The target is a phage head-tail joining protein from Alphaproteobacteria.

Target sequence: MKRPVLNRKLSLEEPVRTPDGAGGFTQSWQVLGEHWAQVKPGSGRERAAGFATVSSIAFRITVRAAPDGAPSRPKPDQRFRDGSRIFRILAVTEADAGAQFLTCFAQEEVSA

Starting minibinder sequence: RRKVTILFAPEGSSRAIRRWARRRGLDGNVFLVANPLDDAVEAVIEYFREEYGDVEFIRLTPEDLADFEDQ

All structures and binding effects described here are predicted by computation, not measured in the laboratory.

Round 1 applies Glu11Lys+Leu32Ile to the binder. Glu11, in a loop, rests against target Lys75, while Leu32, in strand 2, packs against target Glu94 and pairs with its backbone. The edits are predicted to be neutral, and the starting design is kept. Lys11 finds no stable partner and Ile32 loses the backbone pairing, so the contacts do not explain the unchanged result.

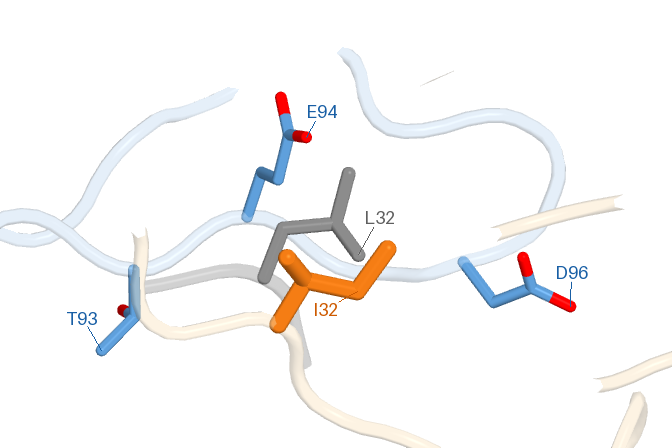
Leu32Ile beside target Thr93, Glu94 and Asp96, with the old side chain in gray, the new one in orange and target residues in blue. Only one of the repeated predictions is pictured each time, with dashes for its possible hydrogen bonds; the text follows the consensus of the predictions, so the two can differ.

Round 2 tests Phe31Val+Tyr47Gln. Phe31, in strand 2, lies against target Glu94; Tyr47, in helix 2, hydrogen-bonds to target Arg60 and packs against it and Phe105. The modelled interface deteriorates, and the pair is dropped. The variant cannot be placed reliably on the target. Lost aromatic surface is a plausible cause, at either position or both.

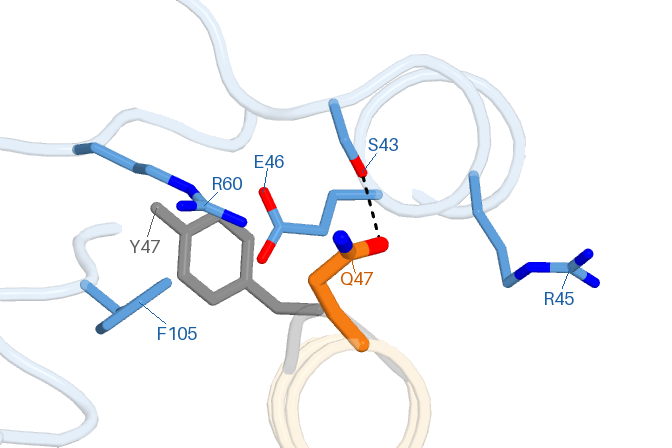
Tyr47Gln near target Arg45, Arg60 and Phe105.

Round 3 combines Leu32Lys+Phe48Lys+Glu50Asn+Glu51Asp. Leu32 pairs with target Glu94. Along helix 2, Phe48 touches target Thr93 and Phe105, Glu50 touches target Arg45, and Glu51 forms a salt bridge with target Arg60. The predicted effect is strongly negative, so the starting design stands. No dependable binding mode emerges. Placing a charge where Phe48 packed may be costly, though the four edits cannot be separated.

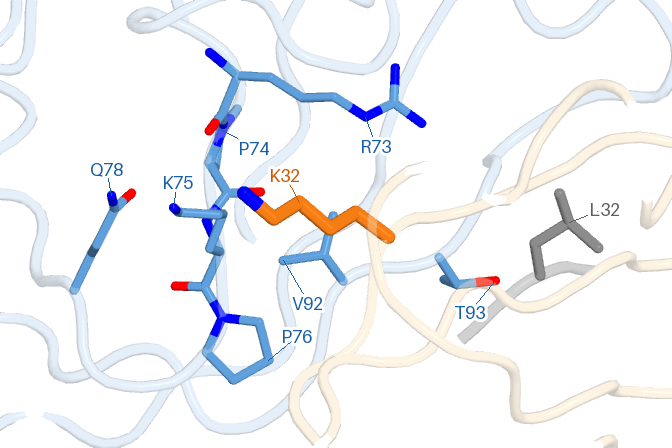
Leu32Lys, overlaid on the earlier pose, with target Arg73, Pro76, Val92 and Thr93.

Round 4 alters strand 2 with Val30Ser+Ala34Arg. Val30 grazes target Glu94, while Ala34 touches target Pro76 and pairs with the Val92 backbone. The modelled interface improves, making this the best design so far. Ser30 pairs with the backbone of target Asp96 and adds another hydrogen bond to it. Arg34 forms salt bridges with target Asp68 and Glu94, despite the nearby positive charge of target Arg73. Both new side chains plausibly suit this acidic patch.

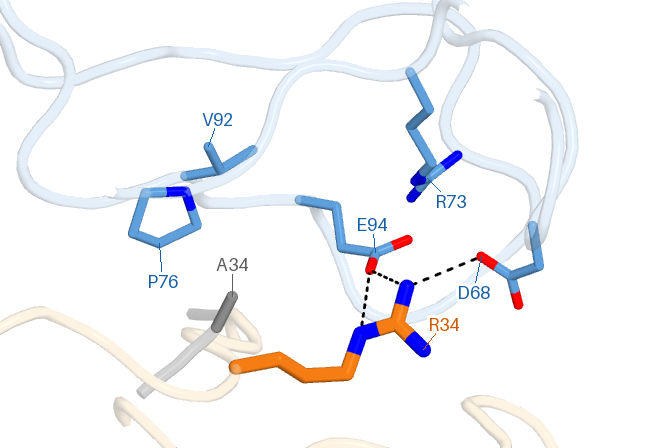
Ala34Arg among target Asp68, Arg73 and Glu94.

Round 5 introduces Arg18Leu+Phe31Arg+Leu37Asp+Glu42Gln. Arg18, in helix 1, touches target Asp96, and Phe31 touches target Ala95. Loop residue Leu37 sits against target Pro76, Asp77 and Leu90, pairing with the Leu90 backbone; Glu42, in helix 2, has no regular partner. The set is predicted to be highly deleterious and is discarded. The binder's placement becomes uncertain. Repulsion between Asp37 and target Asp77 is one possible contributor.

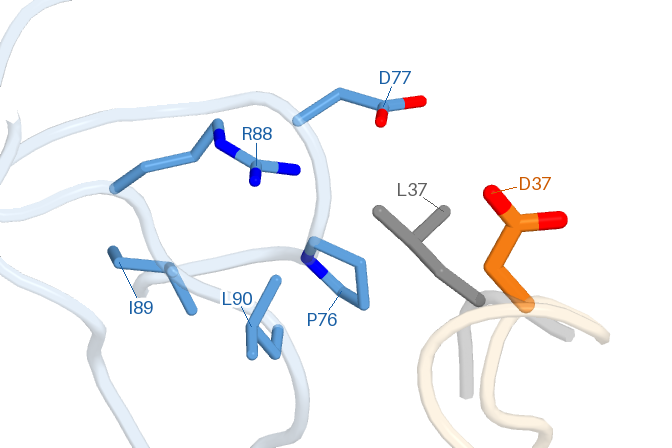
Leu37Asp near target Pro76, Asp77 and Leu90.

Round 6 makes two loop edits, Gly28Glu+Leu37Thr. The Gly28 backbone hydrogen-bonds to target Asp96, and Leu37 contacts target Pro76, Asp77 and Leu90. The variant underperforms by a wide margin in silico and is not kept. Without a trustworthy pose the cause is speculative: Glu28 may repel target Asp96, or branched threonine may fit the loop poorly.

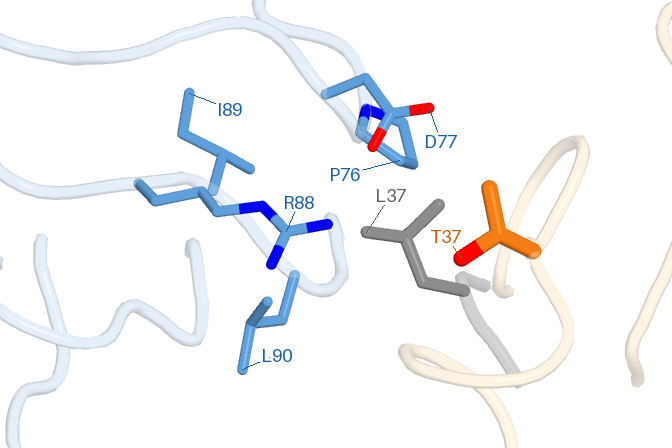
Leu37Thr beside target Pro76, Asp77 and Leu90.

Round 7 tries Ser30Val+Arg34Val, replacing the residues that bond to target Asp96 and to target Asp68 and Glu94, respectively. The pair is predicted to be harmful, so Ser30 and Arg34 stay. Val30 only brushes target Ala95, and Val34 pairs with the target Val92 backbone. Binder Glu11 gains a salt bridge to target Lys75, apparently too little to offset the lost polar contacts.

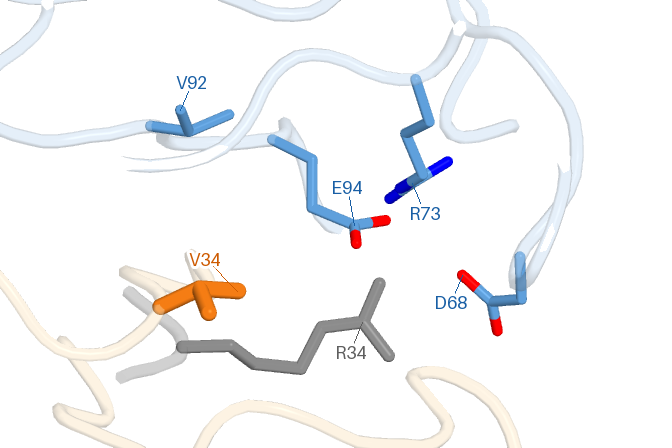
Arg34Val with target Asp68, Arg73, Val92 and Glu94.

Round 8 brings Leu32Ile+Asp39Glu. Leu32 pairs with target Glu94 and packs against it and Asp96; Asp39, in helix 2, makes no lasting contact. The predicted effect is positive, and both edits are carried forward. Ile32 keeps the same contacts, while Glu39 forms a salt bridge with target Arg88 and touches Leu90. Binder Pro36 also meets target Ala91. Glutamate's longer reach may explain the gain, although it is not tested alone.

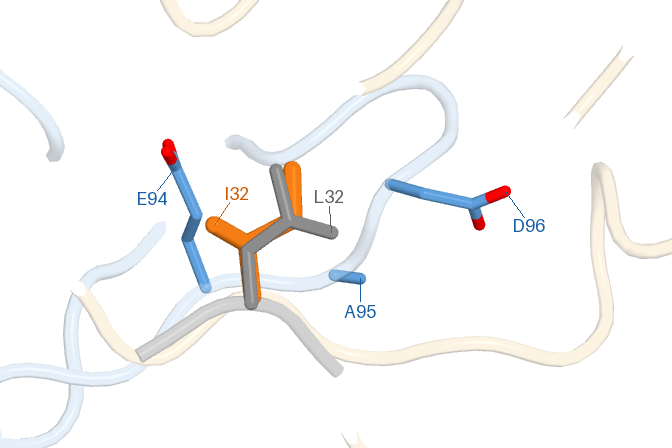
Leu32Ile alongside target Glu94, Ala95 and Asp96.

Round 9 examines Phe31Thr+Ala43Ile. Phe31 covers target Glu94 and Ala95, and Ala43, in helix 2, touches target Glu46. In silico, the variant underperforms the best design so far and is set aside. Both new side chains merely skim the target, and binder Ser30 and Ile32 lose contacts with target Asp96. This suggests a loosened strand, though either edit could be responsible.

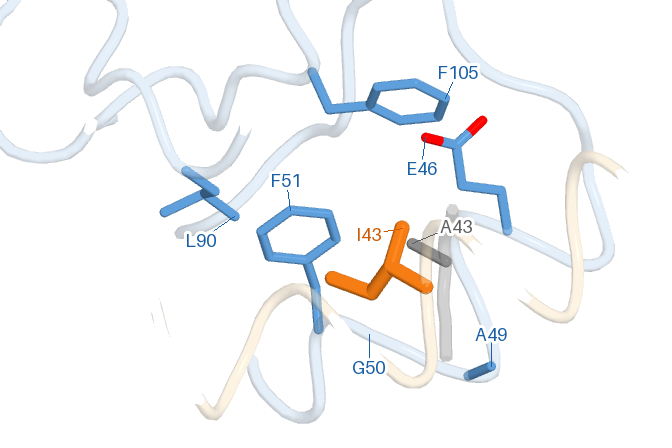
Ala43Ile near target Glu46, Leu90 and Phe105.

Round 10 tests Asp27Glu+Glu46Ala. Loop residue Asp27 grazes target Asp96, and binder Glu46, in helix 2, touches target Ala49. The edits are predicted to be harmless but bring no gain and are not adopted. Glu27 remains peripheral, while Ala46 meets target Arg45 as binder Glu50 loses its packing there. The helix seems to trade comparable contacts.

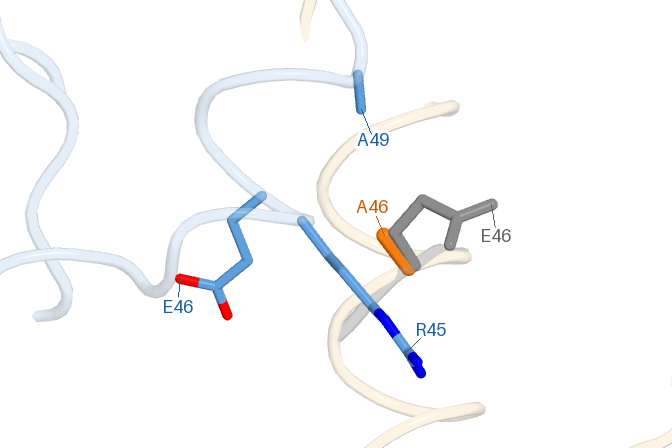
Binder Glu46Ala facing target Arg45, Glu46 and Ala49.

Round 11 applies Ile32Pro+Arg34Val. Ile32 pairs with the target Glu94 backbone, and Arg34 bridges to target Asp68 and Glu94. The modelled interface deteriorates, and neither edit is kept. Pro32 hardly reaches the target, Val34 rests on target Thr93, and binder Arg18 and Gly28 release target Asp96. Proline lacks the amide hydrogen used in strand pairing, which probably compounds the loss of the salt bridges.

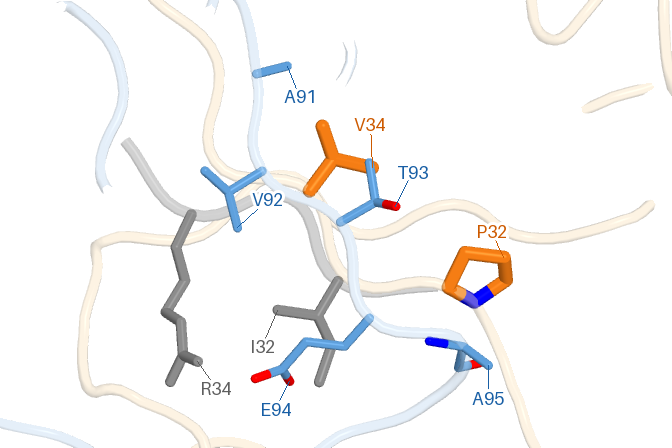
Ile32Pro+Arg34Val along target Val92, Thr93 and Glu94, with the old binder overlaid on the new pose.

Round 12 introduces Arg34Pro+Leu37Asn. Arg34 engages target Asp68 and Glu94, while Leu37 contacts target Pro76, Asp77 and Leu90. The predicted effect is neutral, leaving the best design so far unchanged. Asn37 retains packing and backbone pairing with target Leu90, which may matter more than having leucine here. Pro34 makes only glancing contact, and the contacts do not explain why losing its salt bridges is tolerated.

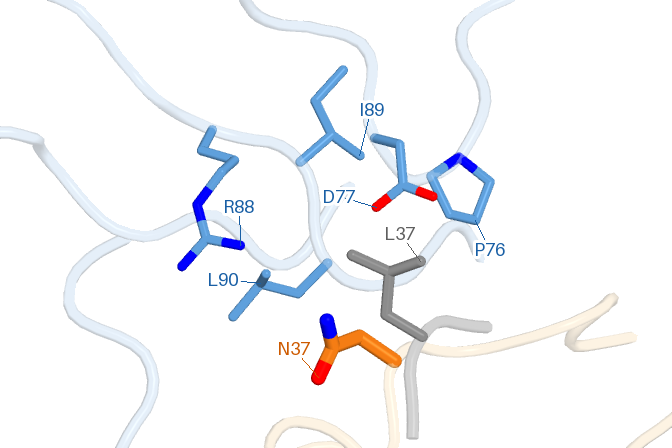
Leu37Asn next to target Pro76, Asp77 and Leu90.

Round 13 tries Asn29Ser+Glu50Phe. Loop residue Asn29 brushes target Asp96; Glu50 hydrogen-bonds to target Ser43 and forms a salt bridge with Arg45. The pair is predicted to be deleterious and is dropped. Ser29 stays marginal, and Phe50 lies against target Arg45 without either polar bond. Their loss, along with reduced packing by binder Ser30, Phe31 and Glu39, may account for the result.

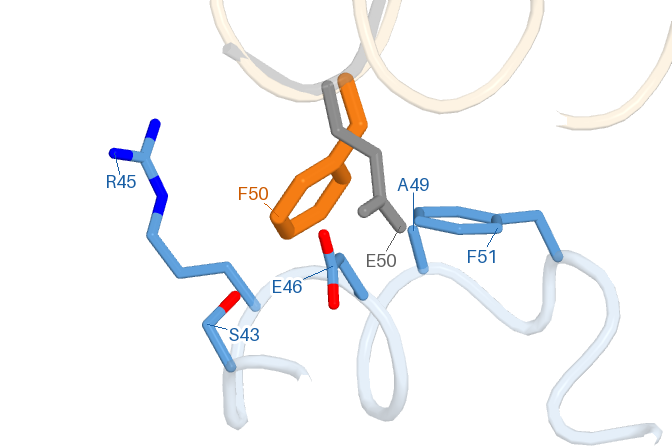
Glu50Phe near target Ser43 and Arg45, with the old binder overlaid on the new pose.

Round 14 combines Ser14Pro+Ile32Leu+Leu37Asp+Phe48Tyr. Ser14, in helix 1, hydrogen-bonds to target Asp68 and Glu94. Ile32 and Leu37 pair with target Glu94 and Leu90, respectively, and Phe48 touches target Thr93. The modelled interface deteriorates sharply, and the set is rejected. The binder shifts: Leu32 stays paired and Tyr48 meets target Phe105, but Pro14 loses the hydrogen bonds and Asp37 disengages. As in round 5, aspartate near target Asp77 is a suspect that cannot be isolated.

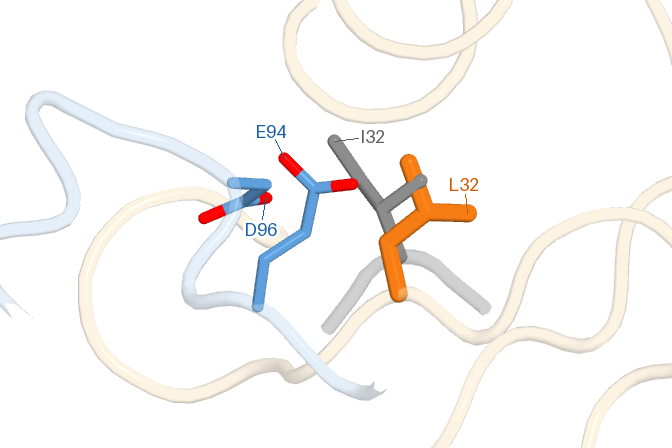
Ile32Leu beside target Glu94 and Asp96.

Round 15 examines Ser30Val+Ile32Pro, at residues that pair with the backbones of target Asp96 and Glu94, respectively. The predicted effect is negative, so both stay as they were. Val30 has no stable contact, while Pro32 touches target Glu94 but hydrogen-bonds to Thr93 instead. Binder Arg18 and Gly28 again release target Asp96, consistent with this end of the strand peeling away.

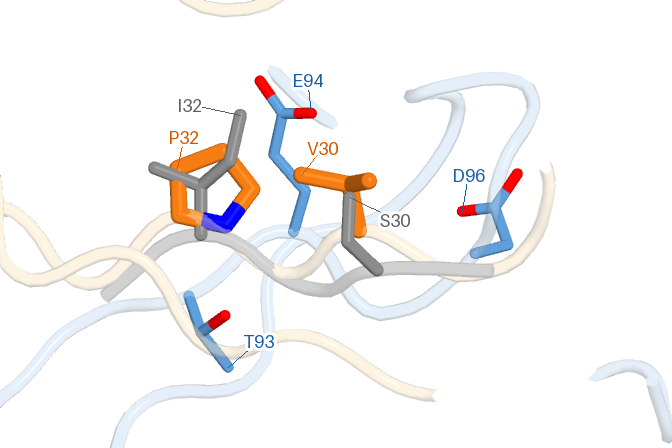
Ser30Val+Ile32Pro opposite target Thr93, Glu94 and Asp96.

Round 16 tests Arg34Met+Ala43Leu. Arg34 bridges to target Asp68 and Glu94, and Ala43 touches target Glu46. The variant underperforms in silico and is not retained. Leu43 adds contact with target Phe51, but Met34 only skims target Pro76 and Val92. The lost charge may contribute, although round 12 shows that losing it is not always costly.

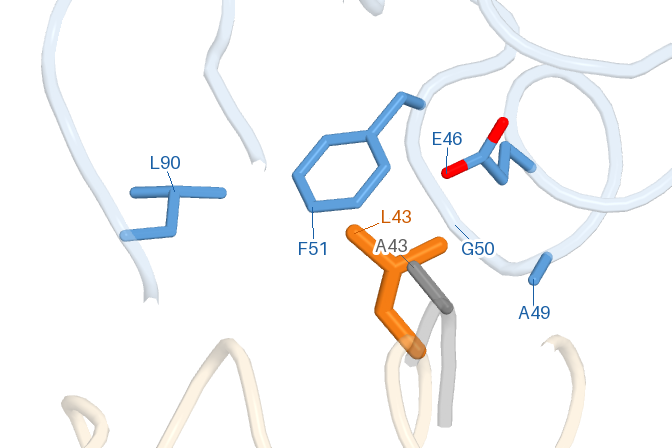
Ala43Leu near target Glu46, Ala49 and Phe51.

Round 17 brings Asn35Ala+Ala43Ile. Loop residue Asn35 grazes target Pro76, and Ala43 rests on target Glu46. The pair is predicted to be beneficial and gives a new best design so far. Ile43 packs against target Ala49, Gly50 and Phe105, while Ala35 makes little contact. Arg34 trades its bridge to target Asp68 for packing on Pro76 and pairing with Val92. Since Ile43 hardly engages in round 9, its fit probably depends on the accompanying residues.

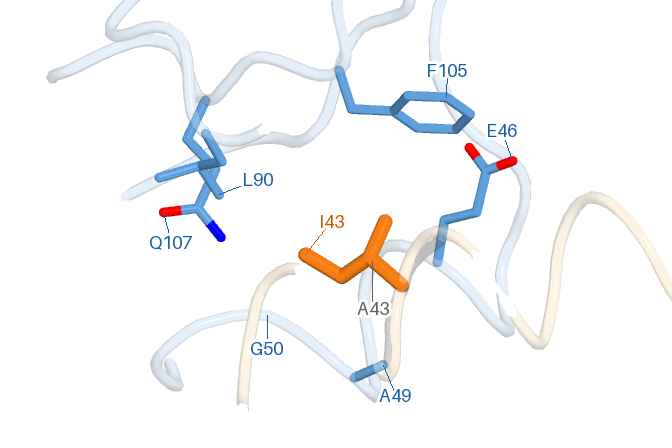
Ala43Ile among target Ala49, Gly50 and Phe105.

Round 18 applies Ser14Thr+Pro36Lys+Val41Met+Glu51Leu. Ser14 hydrogen-bonds to target Glu94, and loop residue Pro36 touches target Pro76; Val41 and Glu51, in helix 2, have no steady partners in this design. The modelled interface improves, and all four edits are kept. Thr14 hydrogen-bonds to target Asp68, Lys36 adds a salt bridge to target Asp77, and Arg34 regains its bridge to target Asp68. These gains plausibly outweigh the contacts that Arg18 and Gly28 lose with target Asp96. Met41 and Leu51 remain unengaged.

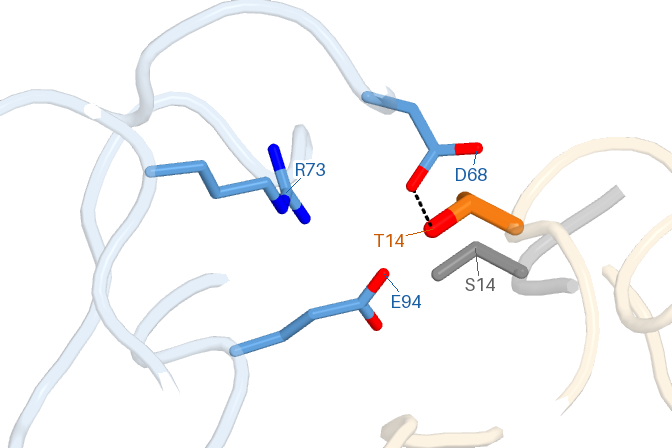
Ser14Thr near target Asp68, Arg73 and Glu94.

The round 18 design is the best overall, far outperforming the start in silico with a confidently predicted interface.

Final sequence: RRKVTILFAPEGSTRAIRRWARRRGLDGNSFIVRAKLDEAMEIVIEYFRELYGDVEFIRLTPEDLADFEDQ

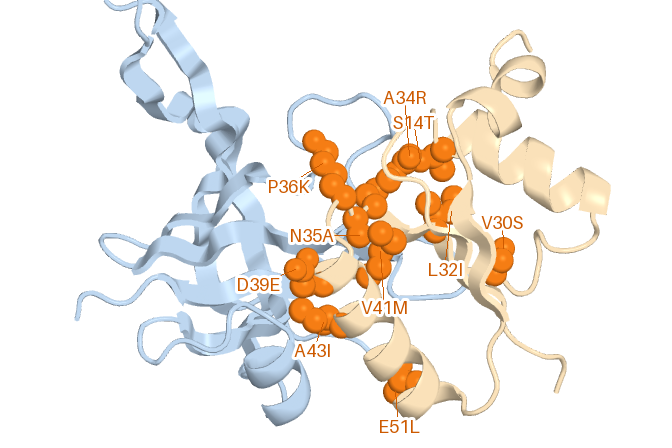
The final complex, with the target in pale blue, the binder in pale orange and side chains that differ from the start as orange spheres.

The predictions favor a binder whose strand 2 pairs with target Glu94 and Val92 through positions 32 and 34, supported by Phe31, Val33 and isoleucine or leucine at 32. Around this strand, they favor partners for the target's acidic residues: a hydroxyl at 14 and arginine at 34 for Asp68, arginine at 18 for Glu94, and lysine at 36 for Asp77. Binder Ser30 and Glu39 accompany earlier gains, although their contacts do not persist in the final model. On helix 2, the favored design places Ala40 against target Leu90, Ile43, Val44 and Tyr47 against target Phe105, Phe48 against target Thr93, and a glutamate near target Arg45.

The predictions disfavor variants with proline at binder position 32, valine at 30 in place of serine, valine or methionine at 34, aspartate or threonine at 37, or loss of the aromatic rings at 31, 47 or 48. Because every round changes several residues, these preferences are inferred from combinations and may depend on their context.